Shaping a nanobody against a BrnT family toxin

The starting design is a nanobody that sets all three of its binding loops against a BrnT family toxin from Microcystis, across a surface made of a helix, strands and a loop.

The target sequence: MKYEWDQDKSDANLEKHGLSFEDAPLVFGGKCVTFEDSRFVYGEIRYITLGKLKGRVVLIVHTPRSNKTRIISMRKANNREQKIYQKRLEEN

The starting nanobody: QVQLVESGGGLVQAGGSLRLSCAASERTRNLMWMGWFRQAPGKEREFVAAILLVLGETDYADSVKGRFTISRDNNKNTISLQMNSLKPEDTAVYYCAASNGLFFNAGPEYWKHWGQGTQVTVSS

Here is the predicted structure of the unmutated complex.
């Protein structure tokens, strides 16, 4: 799988959240749960993936680009999101 | 093609109680939220209550907190709304709704599936 991102946004994400987009492939390589992002009207379809990075559940916003996945943001999952992740894995 | 069917509406005196039910079709596996909205004549559709199906957590509009309770029947793909201490301002058509989104949103435009509605009338 191929990934892309805006490096300035990855650097800012690392500064604010302690998470570099360079780690996104590790998250997608594990067990994931993905939802369509319906929080806003976007000019494009966006997705939200919950997955693990180094033992922690993280939330990744991404969108498809041709044969690549564009990473938009990454953060630690909150308590509700962690519970959703665990419950959805048990159902699958 | 989720189909939602409401029941339980009717006429009730102020201070009374009513219980609404909404049954969802077998195609509910990807649903994240189910809930209730209401619309009084001349007003916009407003959020009433919602339940996160996977965890059972609930959210309520401030105007109904403490009076209304949303619940889920795990065996029937059915949600209910218990409405206690009803007031004339609760008079509206009540709509069942469902959403596939990860996050709760009170805006009706974020909900993909809707029932046909059931009338609740609270007399003085």
């Amino acid at each position: 799988m191929k990934y892309e991102w805006d490096q300035d946004k990855s650097d800012a994400n690392l500064e604010k959240h302690g998470l570099s987009f360079e780690d996104a492939p590790l998250v997608f390589g594990g067990k994931c749960v993905t939802f369509e992002d319906s929080r806003f009207v976007y000019g494009e379809i966006r997705y939200i993936t919950l997955g693990k990075l180094k033992g922690r559940v993280v939330l990744i916003v991404h969108t498809p680009r041709s044969n690549k996945t564009r990473i938009i943001s990454m953060r630690k999952a909150n308590n509700r999101e962690q519970k959703i992740y665990q419950k959805r894995l048990e159902e699958n | 093609q989720v189909q939602l069917v409401e029941s339980g509406g009717g006429l009730v005196q102020a201070g009374g109680s009513l219980r609404l039910s909404c049954a969802a079709s077998e195609r509910t596996r990807n649903l994240m939220w189910m809930g209730w909205f209401r619309q009084a004549p001349g007003k916009e559709r407003e959020f009433v209550a919602a339940i996160l199906l996977v965890l059972g957590e609930t959210d309520y509009a401030d105007s109904v907190k403490g009076r209304f309770t949303i619940s889920r029947d795990n065996n029937k793909n059915t949600i209910s709304l218990q409405m206690n201490s009803l007031k004339p301002e609760d008079t509206a058509v009540y709509y069942c709704a469902a959403s596939n989104g990860l996050f709760f949103n009170a805006g009706p435009e974020y909900w993909k599936h809707w029932g046909q509605g059931t009338q609740v009338t609270v007399s003085s």

Residues are numbered sequentially along each chain, not by an antibody scheme. In the nanobody's CDR2, L52, V54 and L55 gather around I84 on the target's helix, and E57 forms a salt bridge with target R80. M32 in CDR1 and L102 in CDR3 both lie against target F35 and I84. Further along CDR3, F103 meets target R39 and I48, while Y110 rests on the target's loop at S38 and R39.

All structures and outcomes here are computed rather than measured, with each effect drawn from a comparison of predicted interfaces. Every trial starts from the best design so far, called the parent.

What does V54S do in CDR2? It comes out behind in the prediction. Valine sits against target I84 and K87, whereas the small, polar serine only grazes them, so lost nonpolar contact is the likely cost.

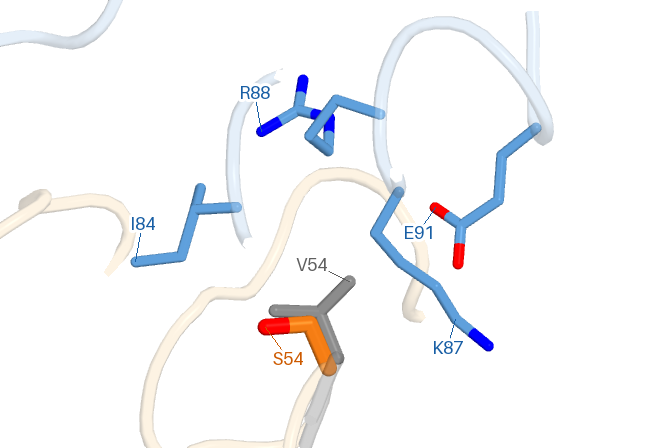
V54S beside target I84 and K87, with the old side chain gray, the new one orange and target residues blue. These views use one predicted model apiece and draw its polar contacts as dashes; only those that persist from model to model count as bonds in the text.

How does V54I+E57D fare? The modelled interaction gets stronger, and this becomes the parent. Isoleucine meets target K87 and R88, where valine met I84 and K87. The shorter aspartate keeps the salt bridge to target R80 and also nestles against that residue. Either change could be responsible.

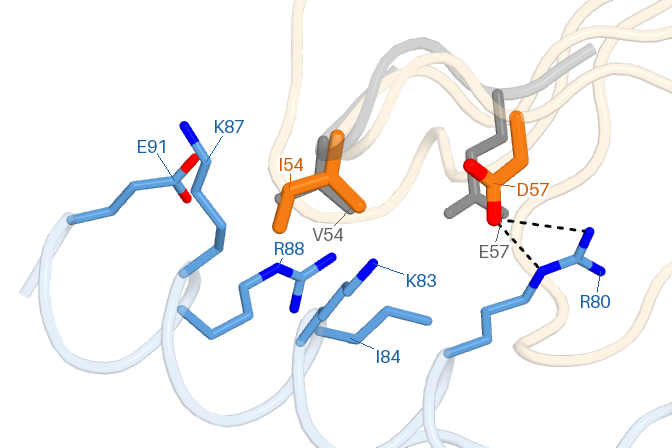
V54I+E57D with target R80, I84, K87 and R88.

What happens with N100L in CDR3? The prediction is about level, so the parent stays. Asparagine has no steady contact with the target here, and leucine adds only a faint touch on target F35.

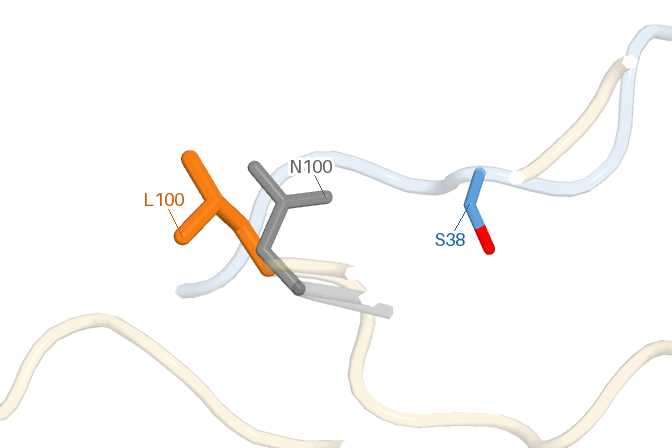
N100L shown with target S38.

What about R29S+L52N+G101A+E109R? This is a better predicted binder, and all four changes carry forward. Alanine contacts target E36, where glycine had no steady partner, and the backbones of binder N100 and L102 now hydrogen-bond to the backbone of E36. S29 gives up a backbone hydrogen bond to target R88, N52 loosens contact with target R80, and position 109 stays clear of the target. Alanine, being less flexible than glycine, may settle CDR3 against the target's strand, but its share is not isolated.

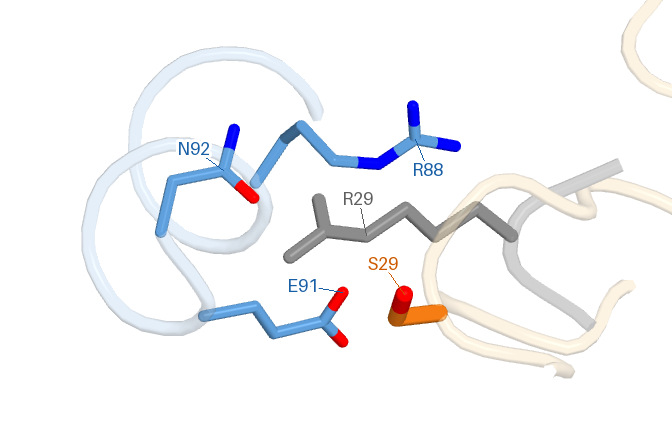
R29S near target R88, E91 and N92.

How does N100L behave on this parent? Its predicted effect is negative, and it is dropped. Asparagine now has a backbone hydrogen bond to target E36, which disappears as leucine merely brushes F35 and E36. A side chain can apparently influence a bond that its backbone makes.

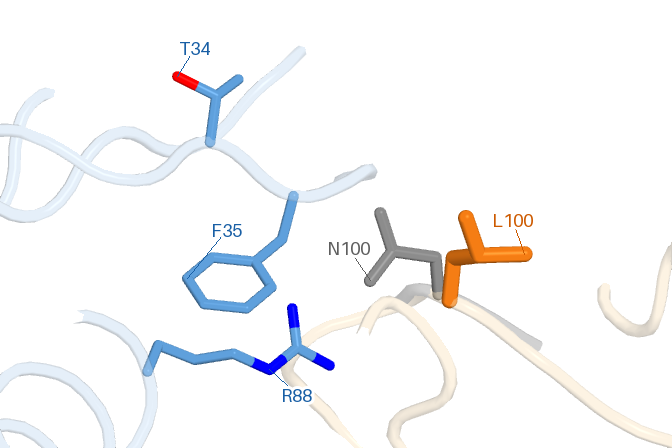
N100L with target T34, F35 and R88.

Where does N30G+I54E+N105I+Y110R land? Far behind the parent in the prediction. E54 trades packing against target I84 and K87 for polar contacts, including a salt bridge with R88, but sits near the like charge of target E91. G30 gains a backbone hydrogen bond to R88, while I105 and R110 lose hydrogen bonds to the target's backbone at S38 and F40. Both backbone bonds to target E36 also vanish, suggesting that CDR3 has slipped.

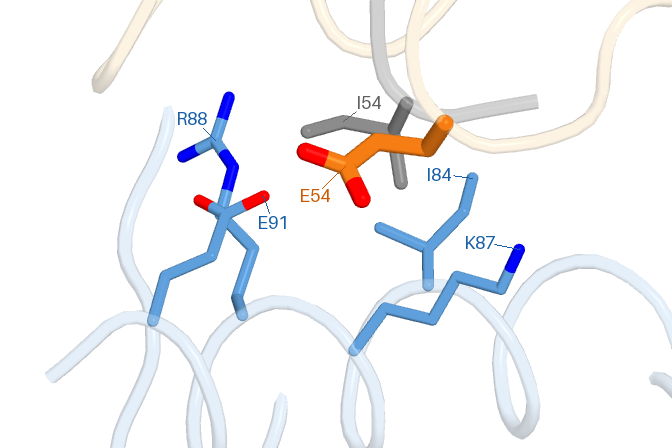
I54E among target I84, K87, R88 and E91.

What comes of I54D+A101G+F103W+R109Q? The modelled interaction gets weaker. D54 leaves target I84 and K87 for a salt bridge with R88, and tryptophan adds contact with target L59 and a hydrogen bond to E81. Q109 remains away from the interface. With glycine back at 101, however, CDR3 loses its backbone pairing with target E36, which may outweigh the additions.

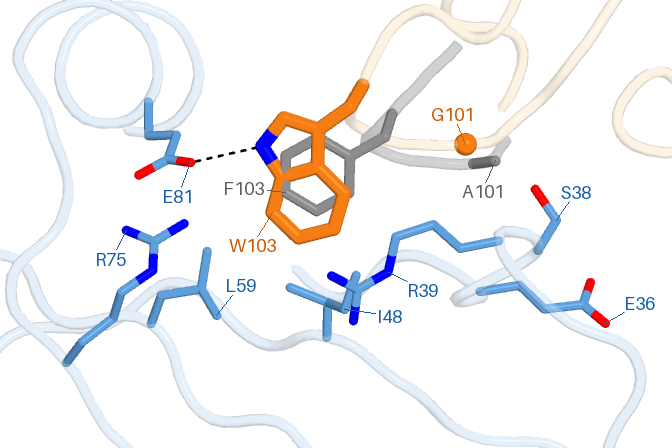
F103W+A101G with target E36, R39, I48, L59 and E81.

And S29N+L31N+L55P+F104I? It is a far poorer predicted binder, with no reliable placement on the target. In the parent, L55 lies against target R80, I84 and K87, while the other three residues make only glancing contact. Proline could remove that packing and distort CDR2, though there are no dependable new contacts to confirm it.

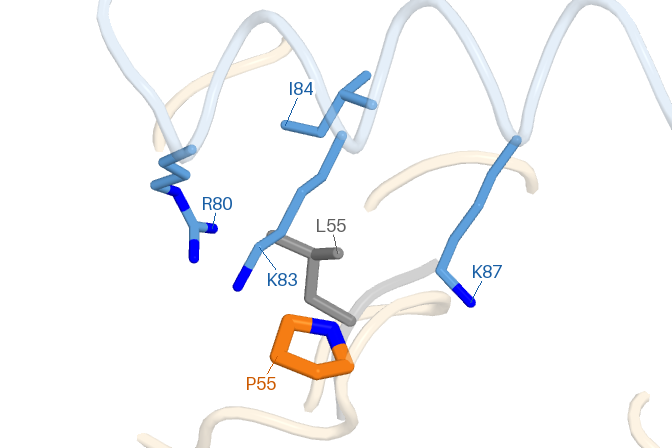
L55P laid onto the parent's pose, beside target R80, K83, I84 and K87.

What does I54F do alone? It falls behind in the prediction. Isoleucine covers target I84 and K87, whereas the ring lies along K87, R88 and E91. As with serine, contact with I84 fades, suggesting that a medium aliphatic side chain fits here better.

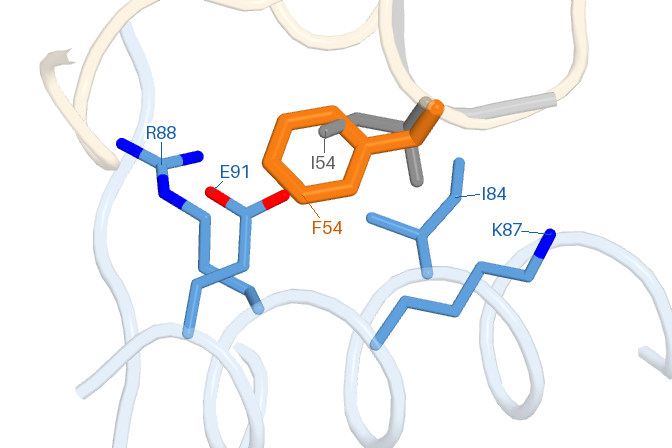
I54F beside target I84, K87, R88 and E91.

What if it comes within S29R+N30S+I54F+F104V? The predicted effect is strongly negative. The ring again moves off target I84, positions 29 and 30 stay marginal, and V104 loses a light touch on target S38. CDR3 also loses both backbone bonds to target E36, which may explain the larger drop.

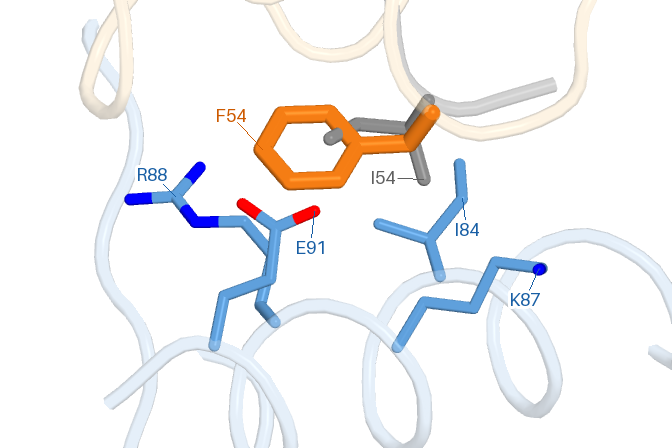
I54F in the combined variant, with target I84, K87, R88 and E91.

How does CDR3 take N100Q+L102H+N105Y+R109Y? The design comes out far behind, and the prediction cannot place it with confidence. The parent's L102 nestles among target F35, I48 and I84, a nonpolar patch that probably suits histidine poorly. Binder N100 and N105 also make hydrogen bonds in the parent, so the blame cannot be assigned to one change.

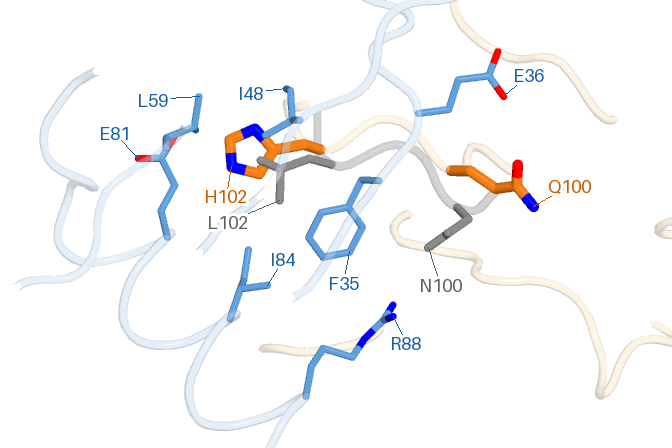
L102H+N100Q with target F35, E36, I48 and I84.

What is the effect of M32V+F103L+N105T+K112H? This is a poorer predicted binder. V32 keeps target F35 but lets go of I84. L103 still meets target R39 and I48, yet both it and T105 lose hydrogen bonds to S38. At target E36, the salt bridge from K112 and the backbone bond from N100 disappear. The thinner polar network is a plausible cause.

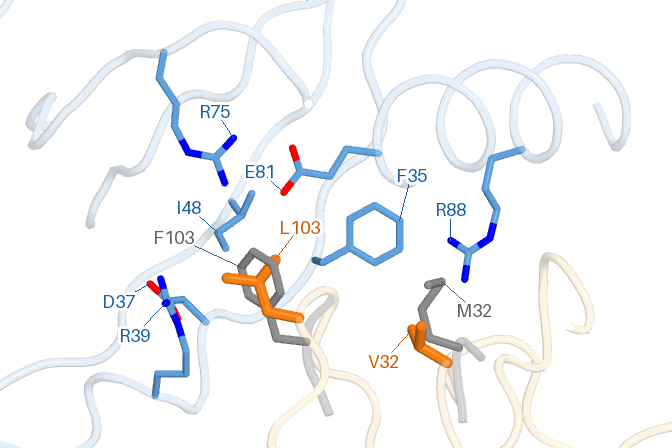
F103L+M32V with target F35, R39 and I48.

What does M32A do in CDR1? It comes out ahead in the prediction and becomes the parent. Alanine keeps contact with target F35 and gives up I84, while binder I54 gains target F35 and R88, and L55 gains K83. Removing methionine's bulk seems to let CDR2 settle closer. Valine in the previous trial brought some of the same contacts, but came with other changes.

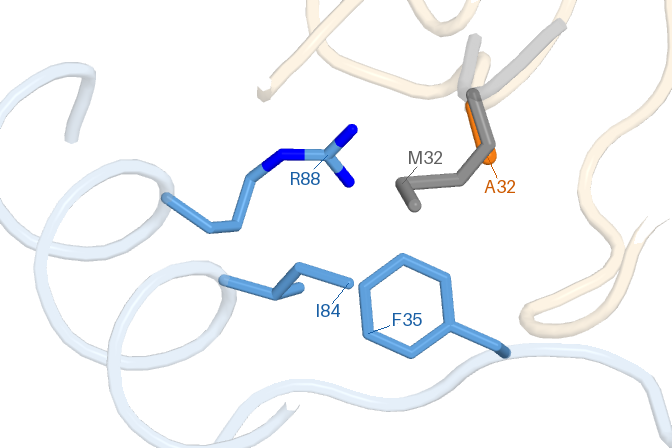
M32A beside target F35, I84 and R88.

How about N52S+F103I? The modelled interaction gets much weaker. Position 52 only skims target R80 before and after. Isoleucine at 103 keeps the backbone bond to target S38 and contact with R39, but no longer reaches I48. That lost reach is the likeliest cause, although the two changes are not tested separately.

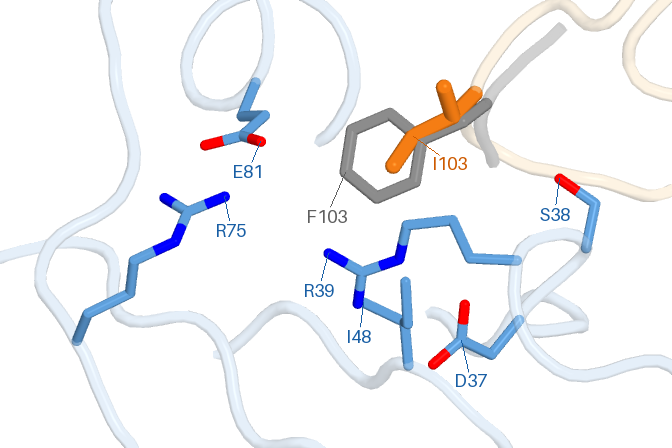
F103I with target S38, R39 and I48.

What follows from A32Y+N100F+F103R+F104S? The predicted effect is heavily negative, and no trustworthy arrangement emerges. Tyrosine puts bulk where alanine sat against target F35, and arginine brings positive charge to a position that lay against target R39 and I48. Both could be disruptive, but this is inference from the parent's structure.

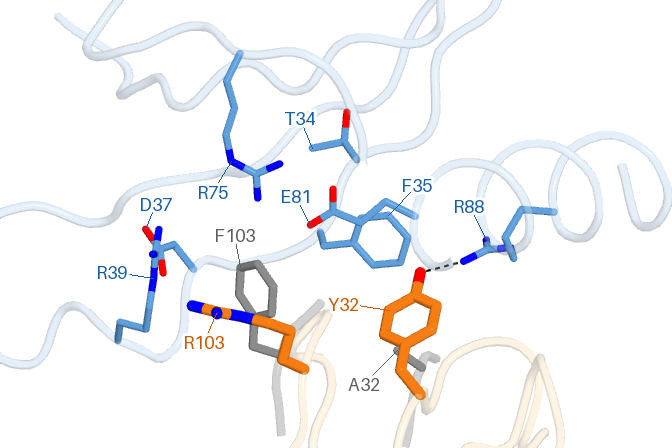
F103R+A32Y with target F35, R39, R75 and E81.

Where does N30R+N100L+G107A+Y110A end up? Ahead in the prediction, making it the new parent. This time L100 keeps the backbone bond to target E36 and also rests against that residue. R30, like asparagine, hardly reaches target R88, A107 has no steady contact, and A110 sheds most of tyrosine's contact with target S38 and V41. Since N100L alone was level once and negative once, its effect probably depends on the surrounding residues.

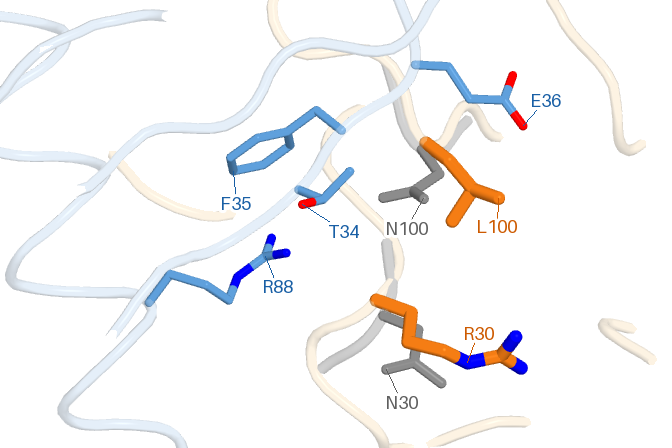
N100L+N30R with target F35, E36 and R88.

How does S29Y+D57V+A101R+L102M compare? It is a much poorer predicted binder. Y29 adds hydrogen bonds to target R88 and E91, R101 adds one to S38, and M102 extends to target L50 while losing the backbone bond to E36. Valine cannot keep aspartate's salt bridge with target R80, and binder F103 loses its hold on S38 and R39. The new contacts apparently fail to replace the old ones.

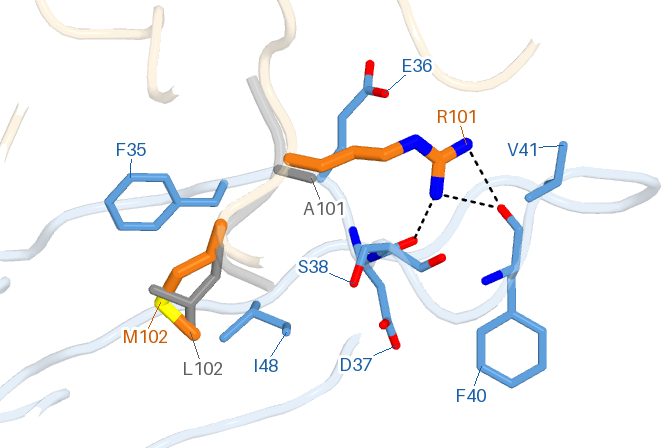
L102M+A101R with target F35, E36, S38 and I48.

What does F103Y do? The prediction is essentially unchanged, and the parent stays. Tyrosine keeps the ring against target R39 and I48 and adds hydrogen bonds to R75 and E81, but the backbone bond to S38 is lost. The gains and losses may cancel.

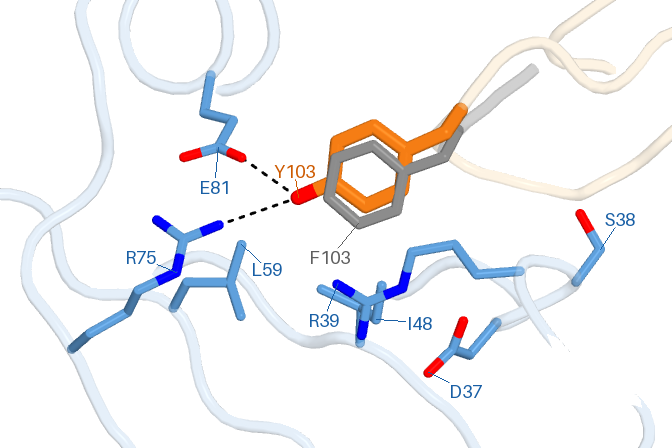
F103Y with target R39, I48, R75 and E81.

The best design overall carries R29S+N30R+M32A+L52N+V54I+E57D+N100L+G101A+G107A+E109R+Y110A. It is a far better predicted binder than the start, and its interface is modelled with confidence.

Its sequence: QVQLVESGGGLVQAGGSLRLSCAASERTSRLAWMGWFRQAPGKEREFVAAINLILGDTDYADSVKGRFTISRDNNKNTISLQMNSLKPEDTAVYYCAASLALFFNAAPRAWKHWGQGTQVTVSS

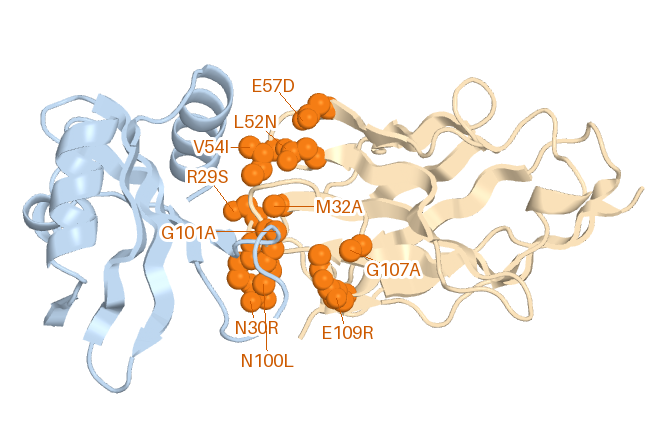
The whole final complex, with the target pale blue, the binder pale orange and side chains that differ from the start as orange spheres.

Along the target's helix, the predictions favor aliphatic side chains at binder positions 54 and 55, covering target I84 and its neighbors, with an acidic residue at 57 to pair with target R80. A small residue at binder position 32, beside target F35, appears to leave room for that fit.

In CDR3, they favor backbone hydrogen bonds from positions 100 and 102 to target E36, with alanine between them. Leucine at 102 covers the nonpolar patch of target F35, I48 and I84. Phenylalanine or tyrosine at 103 spans target R39 and I48, and asparagine at 105 bonds to the backbone of target S38.

The predictions argue against serine or phenylalanine at binder position 54. Less certainly, since these came in combinations, they also disfavor acidic residues at 54, proline at 55, valine at 57, a large ring at 32, histidine at 102 and nonaromatic residues at 103. Extra contacts around target R88 and E91 do not rescue any modelled design that loses backbone pairing with E36.